User: An isoleucine sits on a loop of large ribosomal subunit protein uL24, in a site bordered by arginines. How does this minibinder meet it?

Target: MGKTRIKKGDLVQVITRVRGRRNADGTKTSDLGKQGKVLEVIAETDRVLVEGVNRIKRHTKARPGVEGGIVEREAPIHISNVQLVDPETKKPTRVGIRTEQVERDGRTKTNRIRVAKRSGKDI

Starting binder: MDENRPYTREELDELFTDYLIAMEDGEPEKAEAIIEEAERRTPSAREFYRDRRRDVREYVRRQ

Expert: All structures and outcomes here are computational estimates, with no measurement behind them. On the binder's first helix, Phe16 and Leu20 cover that isoleucine, target Ile15, while acidic side chains pair with target Lys91, Arg94 and Arg118. The third helix lies against target Thr16, Arg17, Leu32 and Gly33. Each variant is compared with its parent, the best design so far.

User: What happens with threonine 17 to serine? The threonine hydrogen-bonds to target Gln83 and rests against Arg94.

Expert: The variant ranks far worse and has no reliable placement. Serine keeps the hydroxyl, so the missing methyl group may matter among these particular neighbours.

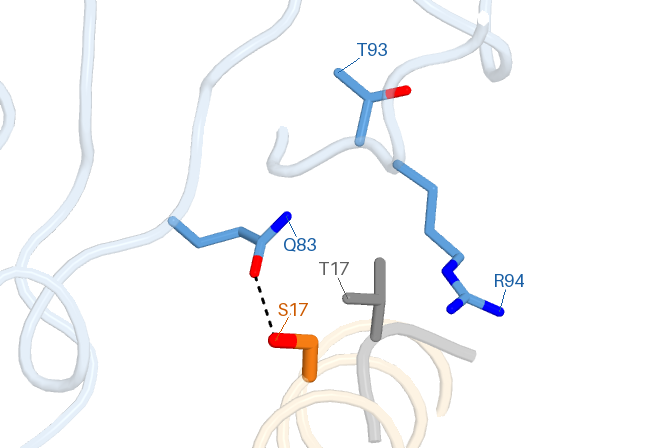
Threonine 17 to serine, with the old side chain gray, the new one orange, and target Gln83, Thr93 and Arg94 blue. Here and below, any dashes link polar atoms that lie close in one sampled model; a bond that most other predictions lack is treated as absent in the text.

User: Binder Glu24 hydrogen-bonds to target Gln13 and touches Pro92. What about glutamate 24 to valine?

Expert: The modelled interaction gets stronger, making this the parent. Val24 lies against target Lys91 and Pro92, although binder Thr17 loses its hydrogen bond. A compact nonpolar group probably suits the proline ring and the lysine's carbon chain.

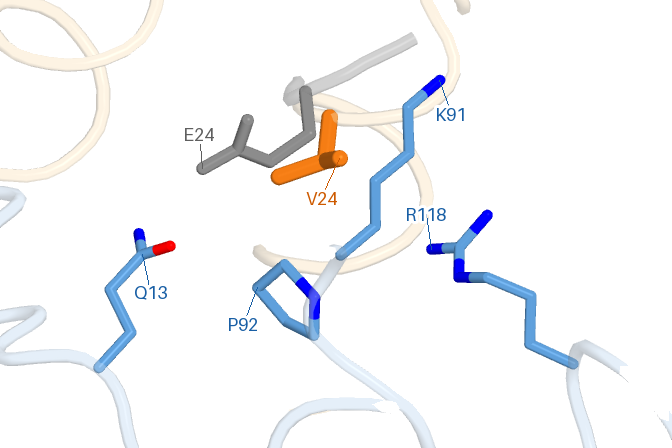
Glutamate 24 to valine, beside target Gln13, Lys91, Pro92 and Arg118.

User: And leucine 20 to arginine, where the leucine contacts target Ile15 and Gln83?

Expert: The calculation strongly disfavors it and finds no convincing arrangement. A long, charged side chain is probably hard to bury against isoleucine.

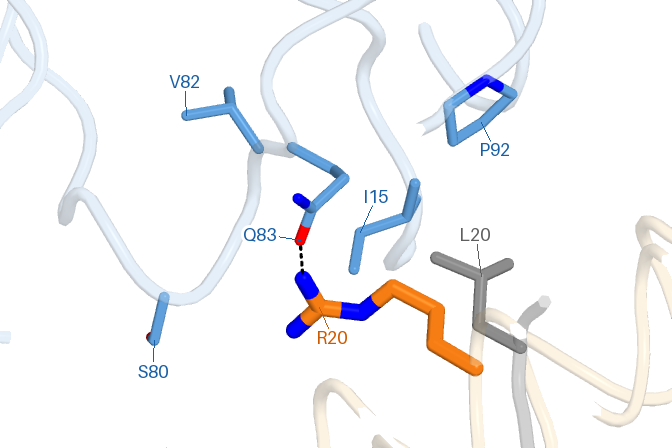
Leucine 20 to arginine, among target Ile15, Ser80, Val82, Gln83 and Pro92.

User: Suppose leucine 20 to valine comes with arginine 52 to lysine, whose arginine touches target Thr16.

Expert: The ranking is about level, so the parent stays. Val20 contacts target Ile15 and Pro92, Lys52 still meets target Thr16, and binder Thr17 regains its hydrogen bond. Both mutations preserve chemical character, which may explain the tolerance.

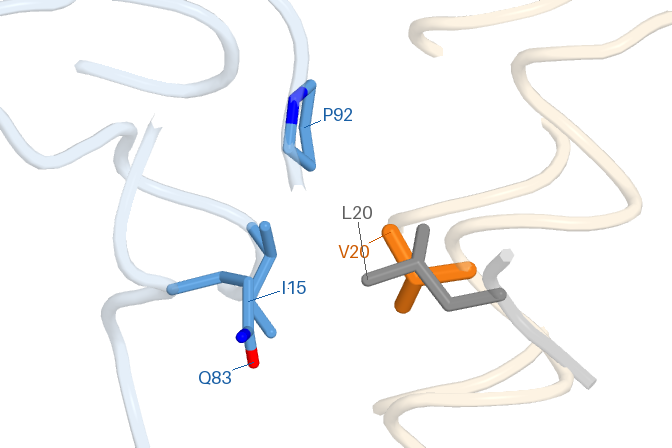
Leucine 20 to valine, with target Ile15, Gln83 and Pro92.

User: What does valine 24 to tyrosine do at the contact with target Lys91 and Pro92?

Expert: It ranks far below the parent, with the binder's position uncertain. The aromatic ring may be too bulky for this spot.

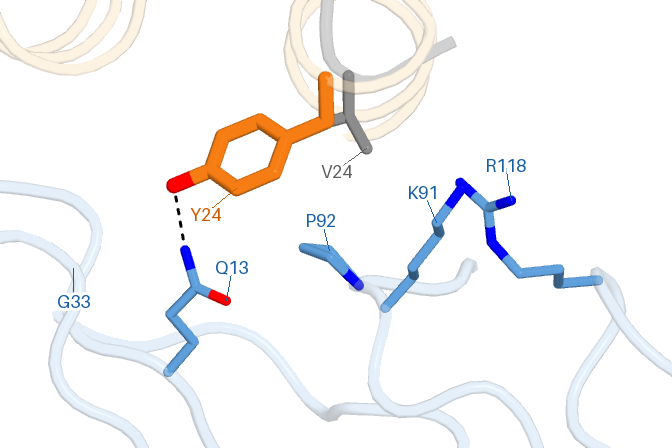
Valine 24 to tyrosine, near target Gln13, Gly33, Lys91, Pro92 and Arg118.

User: Take aspartate 13 to glutamate with valine 56 to isoleucine. The aspartate forms a salt bridge with target Lys3, and the valine grazes target Ile15.

Expert: This pair is favored by the calculation and is carried forward. Ile56 settles against target Ile15, while Glu13 gives up the bridge and only brushes target Gly2. Binder Arg54 moves clear of the like-charged target Arg17, though binder Arg52 and Glu58 lose packing contacts. Better coverage of the target isoleucine could explain the gain, but neither mutation is tested alone.

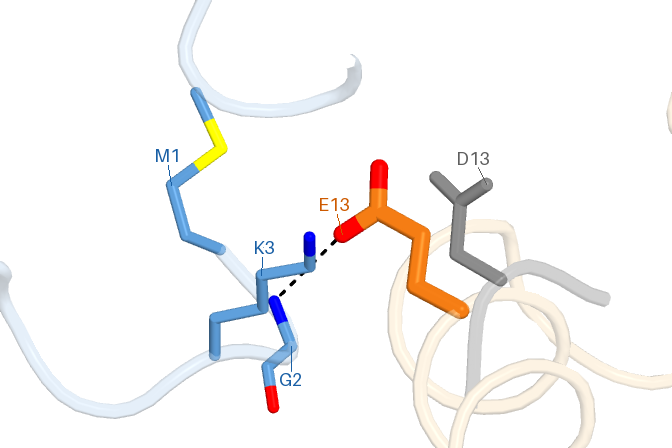
Aspartate 13 to glutamate, beside target Met1, Gly2 and Lys3.

User: Binder Glu14 touches target Gly2 and holds Arg94 through a salt bridge and a backbone hydrogen bond. How does glutamate 14 to aspartate fare?

Expert: There is little change in rank, and it is not kept. Both links to target Arg94 survive while the Gly2 contact goes, suggesting that the shorter acid reaches far enough.

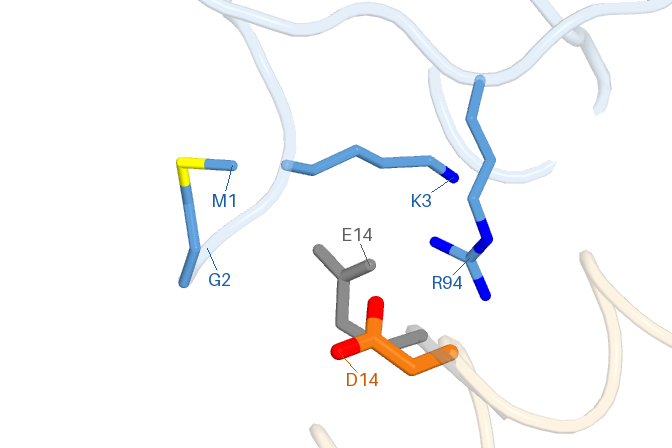
Glutamate 14 to aspartate, with target Met1, Gly2, Lys3 and Arg94.

User: What about phenylalanine 16 to leucine? The ring only skims target Ile15.

Expert: The modelled interaction gets weaker. Leu16 has no lasting target contact, and binder Ile56 comes away from target Ile15. The ring may help by supporting its neighbour.

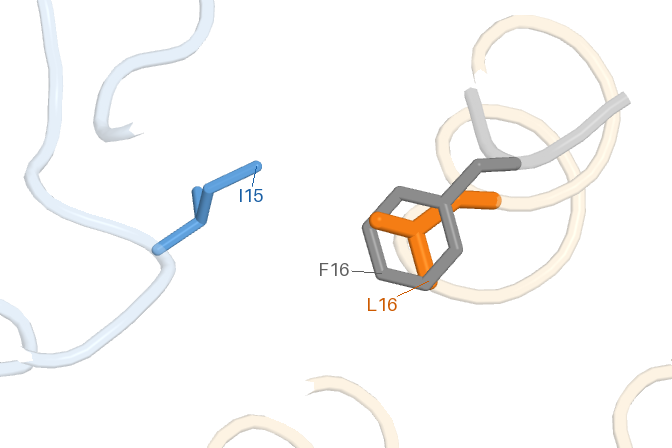
Phenylalanine 16 to leucine, near target Ile15.

User: Consider glutamate 10 to aspartate with aspartate 55 to glutamate. Glu10 touches target Met1 and Gly2. Asp55 meets target Thr16, Arg17 and Leu32, hydrogen-bonding to the arginine's backbone.

Expert: Together they rank far worse, and no dependable complex emerges. The charges are unchanged, so side-chain length is a likely cause, at either position or both.

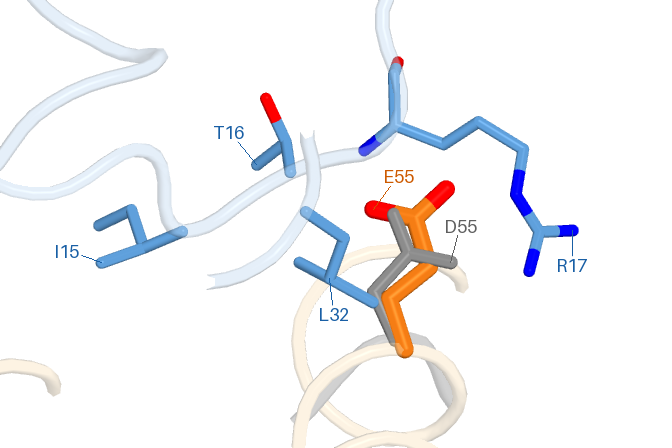
Aspartate 55 to glutamate, among target Ile15, Thr16, Arg17 and Leu32.

User: And glutamate 10 to aspartate with glutamate 58 to histidine? Glu58 forms a salt bridge with target Arg17.

Expert: This combination is heavily disfavored and cannot be placed with confidence. A mostly neutral histidine would be a poor substitute in that bridge, but the shared mutation at position 10 could also be responsible.

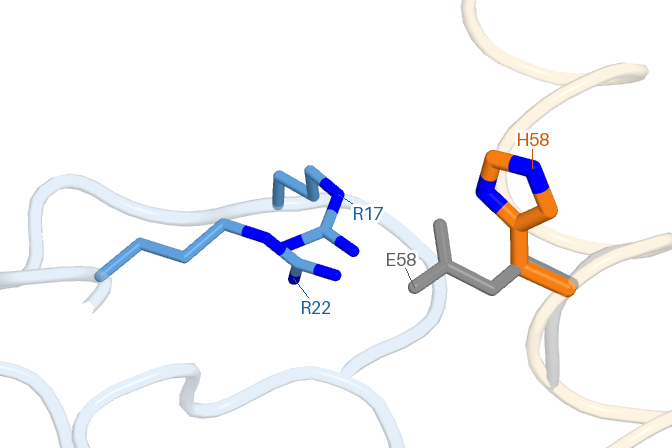
Glutamate 58 to histidine, overlaid on the parent's pose, with target Arg17 and Arg22.

User: What follows from threonine 17 to histidine plus arginine 62 to glutamate? The threonine rests on target Arg94, while binder Arg62 has no persistent target contact.

Expert: The modelled interaction gets much weaker. His17 hydrogen-bonds to target Gln83 and Glu62 stays unengaged, but binder Asp55 loses its backbone hydrogen bond and its contacts with target Thr16 and Leu32. The larger histidine may push the interface out of alignment, though the charge reversal could contribute.

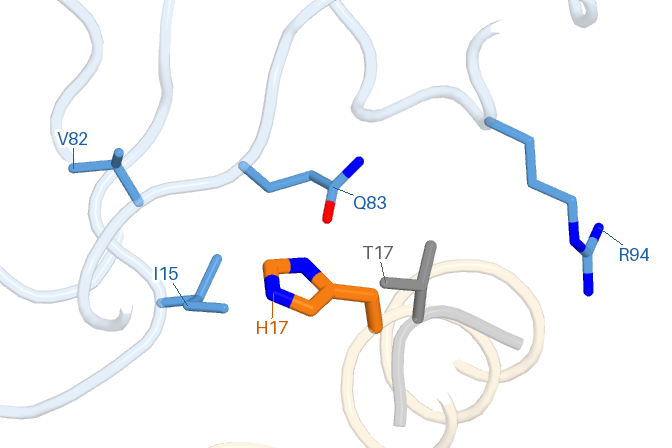
Threonine 17 to histidine, beside target Ile15, Val82, Gln83 and Arg94.

User: How about glutamate 14 to serine with aspartate 25 to asparagine? These acids pair with target Arg94 and Arg118, respectively.

Expert: The variant ranks much worse and lacks a trustworthy binding geometry. Neutralizing both acids plausibly removes attraction to this basic surface, with each one's share unknown.

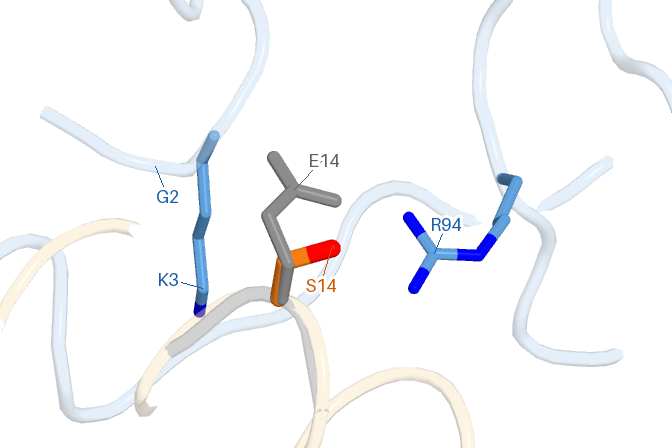
Glutamate 14 to serine, overlaid on the parent's pose, with target Gly2, Lys3 and Arg94.

User: Suppose glutamate 14 to arginine accompanies phenylalanine 16 to glutamine, changing a partner of target Arg94 and the ring beside target Ile15.

Expert: That ranks worse. Arg14 keeps the backbone hydrogen bond but loses the salt bridge. Gln16 grazes target Ile15, and binder Ile56 again loses its contact there. Either charge reversal or loss of the ring could account for the drop.

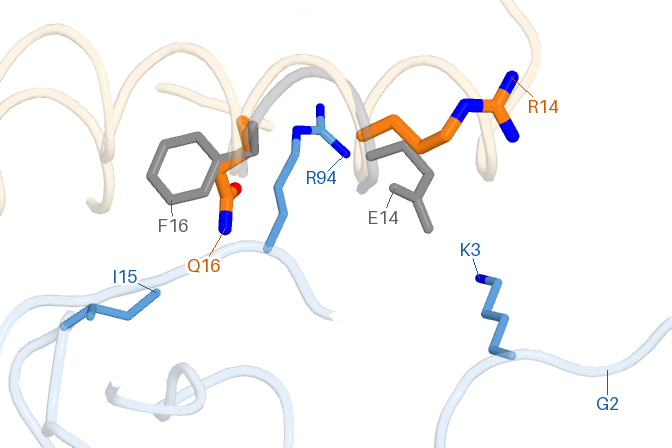
Glutamate 14 to arginine and phenylalanine 16 to glutamine, with target Gly2, Lys3, Ile15 and Arg94.

User: What if threonine 17 to serine and leucine 20 to valine come together? Here the threonine touches target Arg94, and the leucine meets target Ile15, Gln83 and Pro92.

Expert: The pair ranks better and becomes the parent. The binder shifts, with Ser17 hydrogen-bonding to target Gln83 and Val20 staying on target Ile15. Binder Glu13, Phe16 and Ile21 gain contacts with target Ser80, Thr16 and Pro92, respectively, while binder Glu14 releases target Arg94. Since serine alone is strongly disfavored in the starting design, shrinking both neighbours may be what lets the helix settle differently.

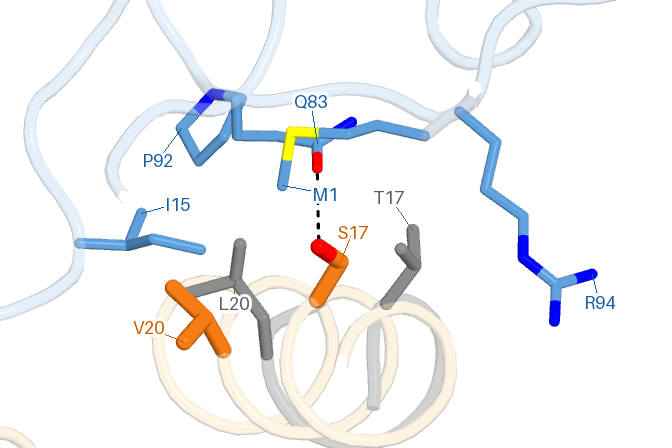
Threonine 17 to serine and leucine 20 to valine, with target Met1, Ile15, Gln83, Pro92 and Arg94.

User: Binder Asp25 forms a salt bridge with target Arg118. What does aspartate 25 to glutamate do?

Expert: It weakens the modelled interaction sharply. Glu25 keeps the bridge and also lies against that arginine, so the contacts do not explain the result.

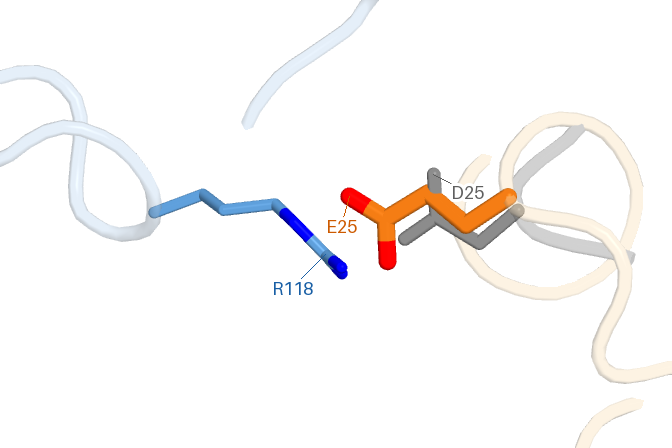
Aspartate 25 to glutamate, beside target Arg118.

User: And tyrosine 59 to histidine, where the tyrosine lies on target Gly33?

Expert: The calculation has no clear preference, so tyrosine remains. His59 touches target Leu32 instead, perhaps trading one modest ring contact for another.

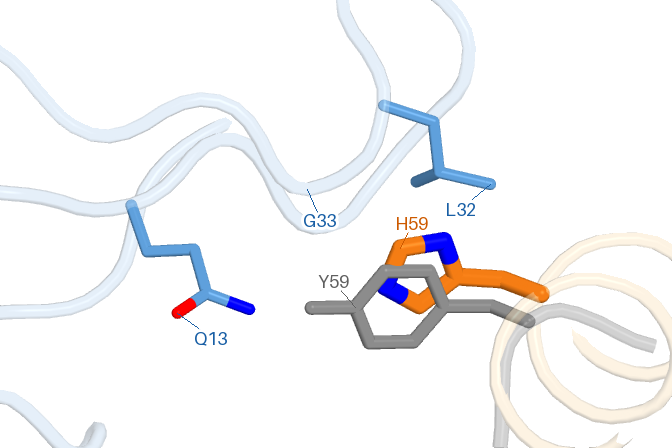
Tyrosine 59 to histidine, near target Gln13, Leu32 and Gly33.

User: Take valine 20 to leucine with aspartate 55 to glutamate. The valine contacts target Ile15, and the aspartate now only brushes target Arg17 and Leu32.

Expert: This ranks far worse. Leu20 reaches target Ile15, Gln83 and Pro92, and Glu55 meets target Arg17, but binder Phe16 leaves target Thr16. The leucine may obstruct the shifted fit, although this pair cannot separate the two effects.

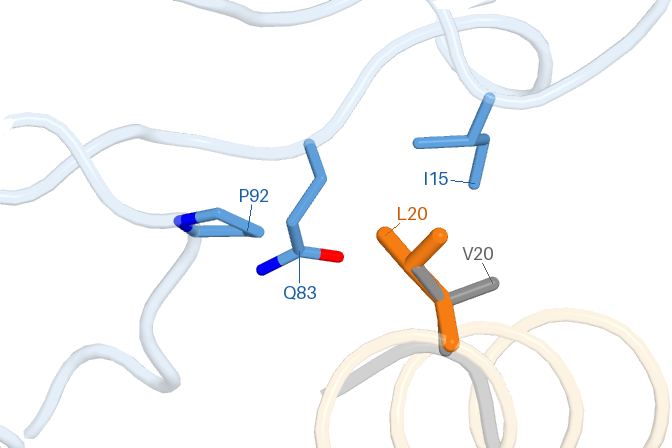
Valine 20 to leucine in the paired variant, with target Ile15, Gln83 and Pro92.

User: What about valine 20 to leucine alone, at that same contact with target Ile15?

Expert: It too is strongly disfavored. Leu20 again adds target Gln83 and Pro92, and binder Glu14 recovers its salt bridge, but the contacts with target Ser80 and Thr16 disappear. Leucine is therefore enough to cause a predicted loss. It seems to pair poorly with binder Ser17, the same combination as in the first variant.

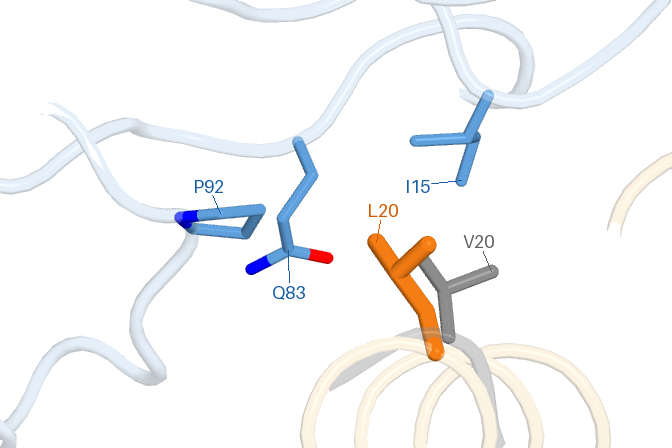
Valine 20 to leucine alone, with target Ile15, Gln83 and Pro92.

User: Binder Asp18 forms a salt bridge with target Arg94. How does aspartate 18 to glutamine compare?

Expert: It ranks about the same, and the parent stays. Gln18 rests against target Arg94, and binder Asp55 gains contact with target Arg17, possibly offsetting the lost charge pair.

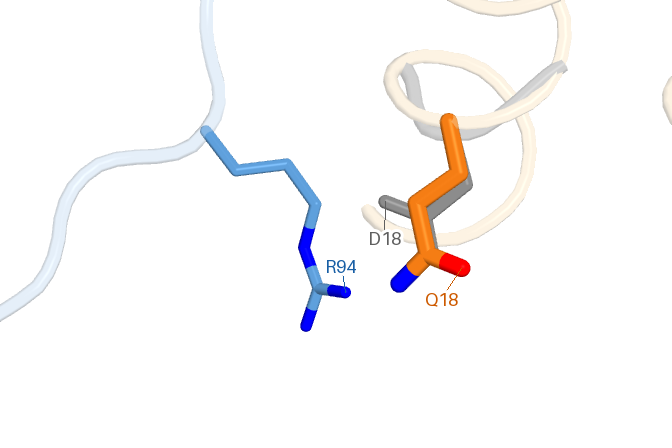
Aspartate 18 to glutamine, beside target Arg94.

User: Which design ranks best overall?

Expert: It combines aspartate 13 to glutamate, threonine 17 to serine, leucine 20 to valine, glutamate 24 to valine and valine 56 to isoleucine. It ranks far better than the start, and its interface is predicted with confidence.

Final binder: MDENRPYTREELEELFSDYVIAMVDGEPEKAEAIIEEAERRTPSAREFYRDRRRDIREYVRRQ

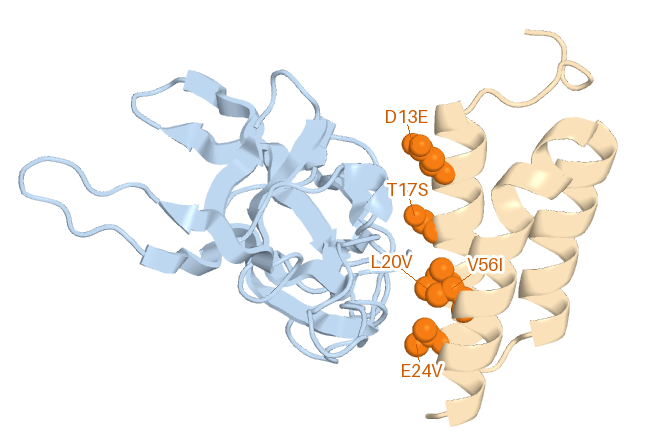
The final complex, with the target pale blue, the binder pale orange and side chains that differ from the start as orange spheres.

User: What does this target want from a binder?

Expert: The predictions favor a first helix with compact side chains at its centre. Binder Val20 sits on target Ile15, Val24 on target Pro92, and Ile21 along target Pro92, Thr93 and Arg94. Binder Ser17 hydrogen-bonds to target Gln83, but is favored only alongside Val20. Phenylalanine is preferred at binder position 16, against target Ile15 and Thr16.

Around that centre, binder Asp25 supplies a short acid for target Arg118, whereas position 18 accepts aspartate or glutamine against target Arg94. Binder Glu13, Arg52 and Tyr59 add outer contacts, and the latter two appear tolerant of similar residues.

The calculation argues against arginine at binder position 20, tyrosine at 24, glutamate at 25, and Leu20 beside Ser17. It also disfavors neutralizing positions 14 and 25 together, and the paired changes involving acids 10, 55 and 58. Overall, it favors neighbouring side chains whose sizes suit each other, even where a larger one would touch more of the target.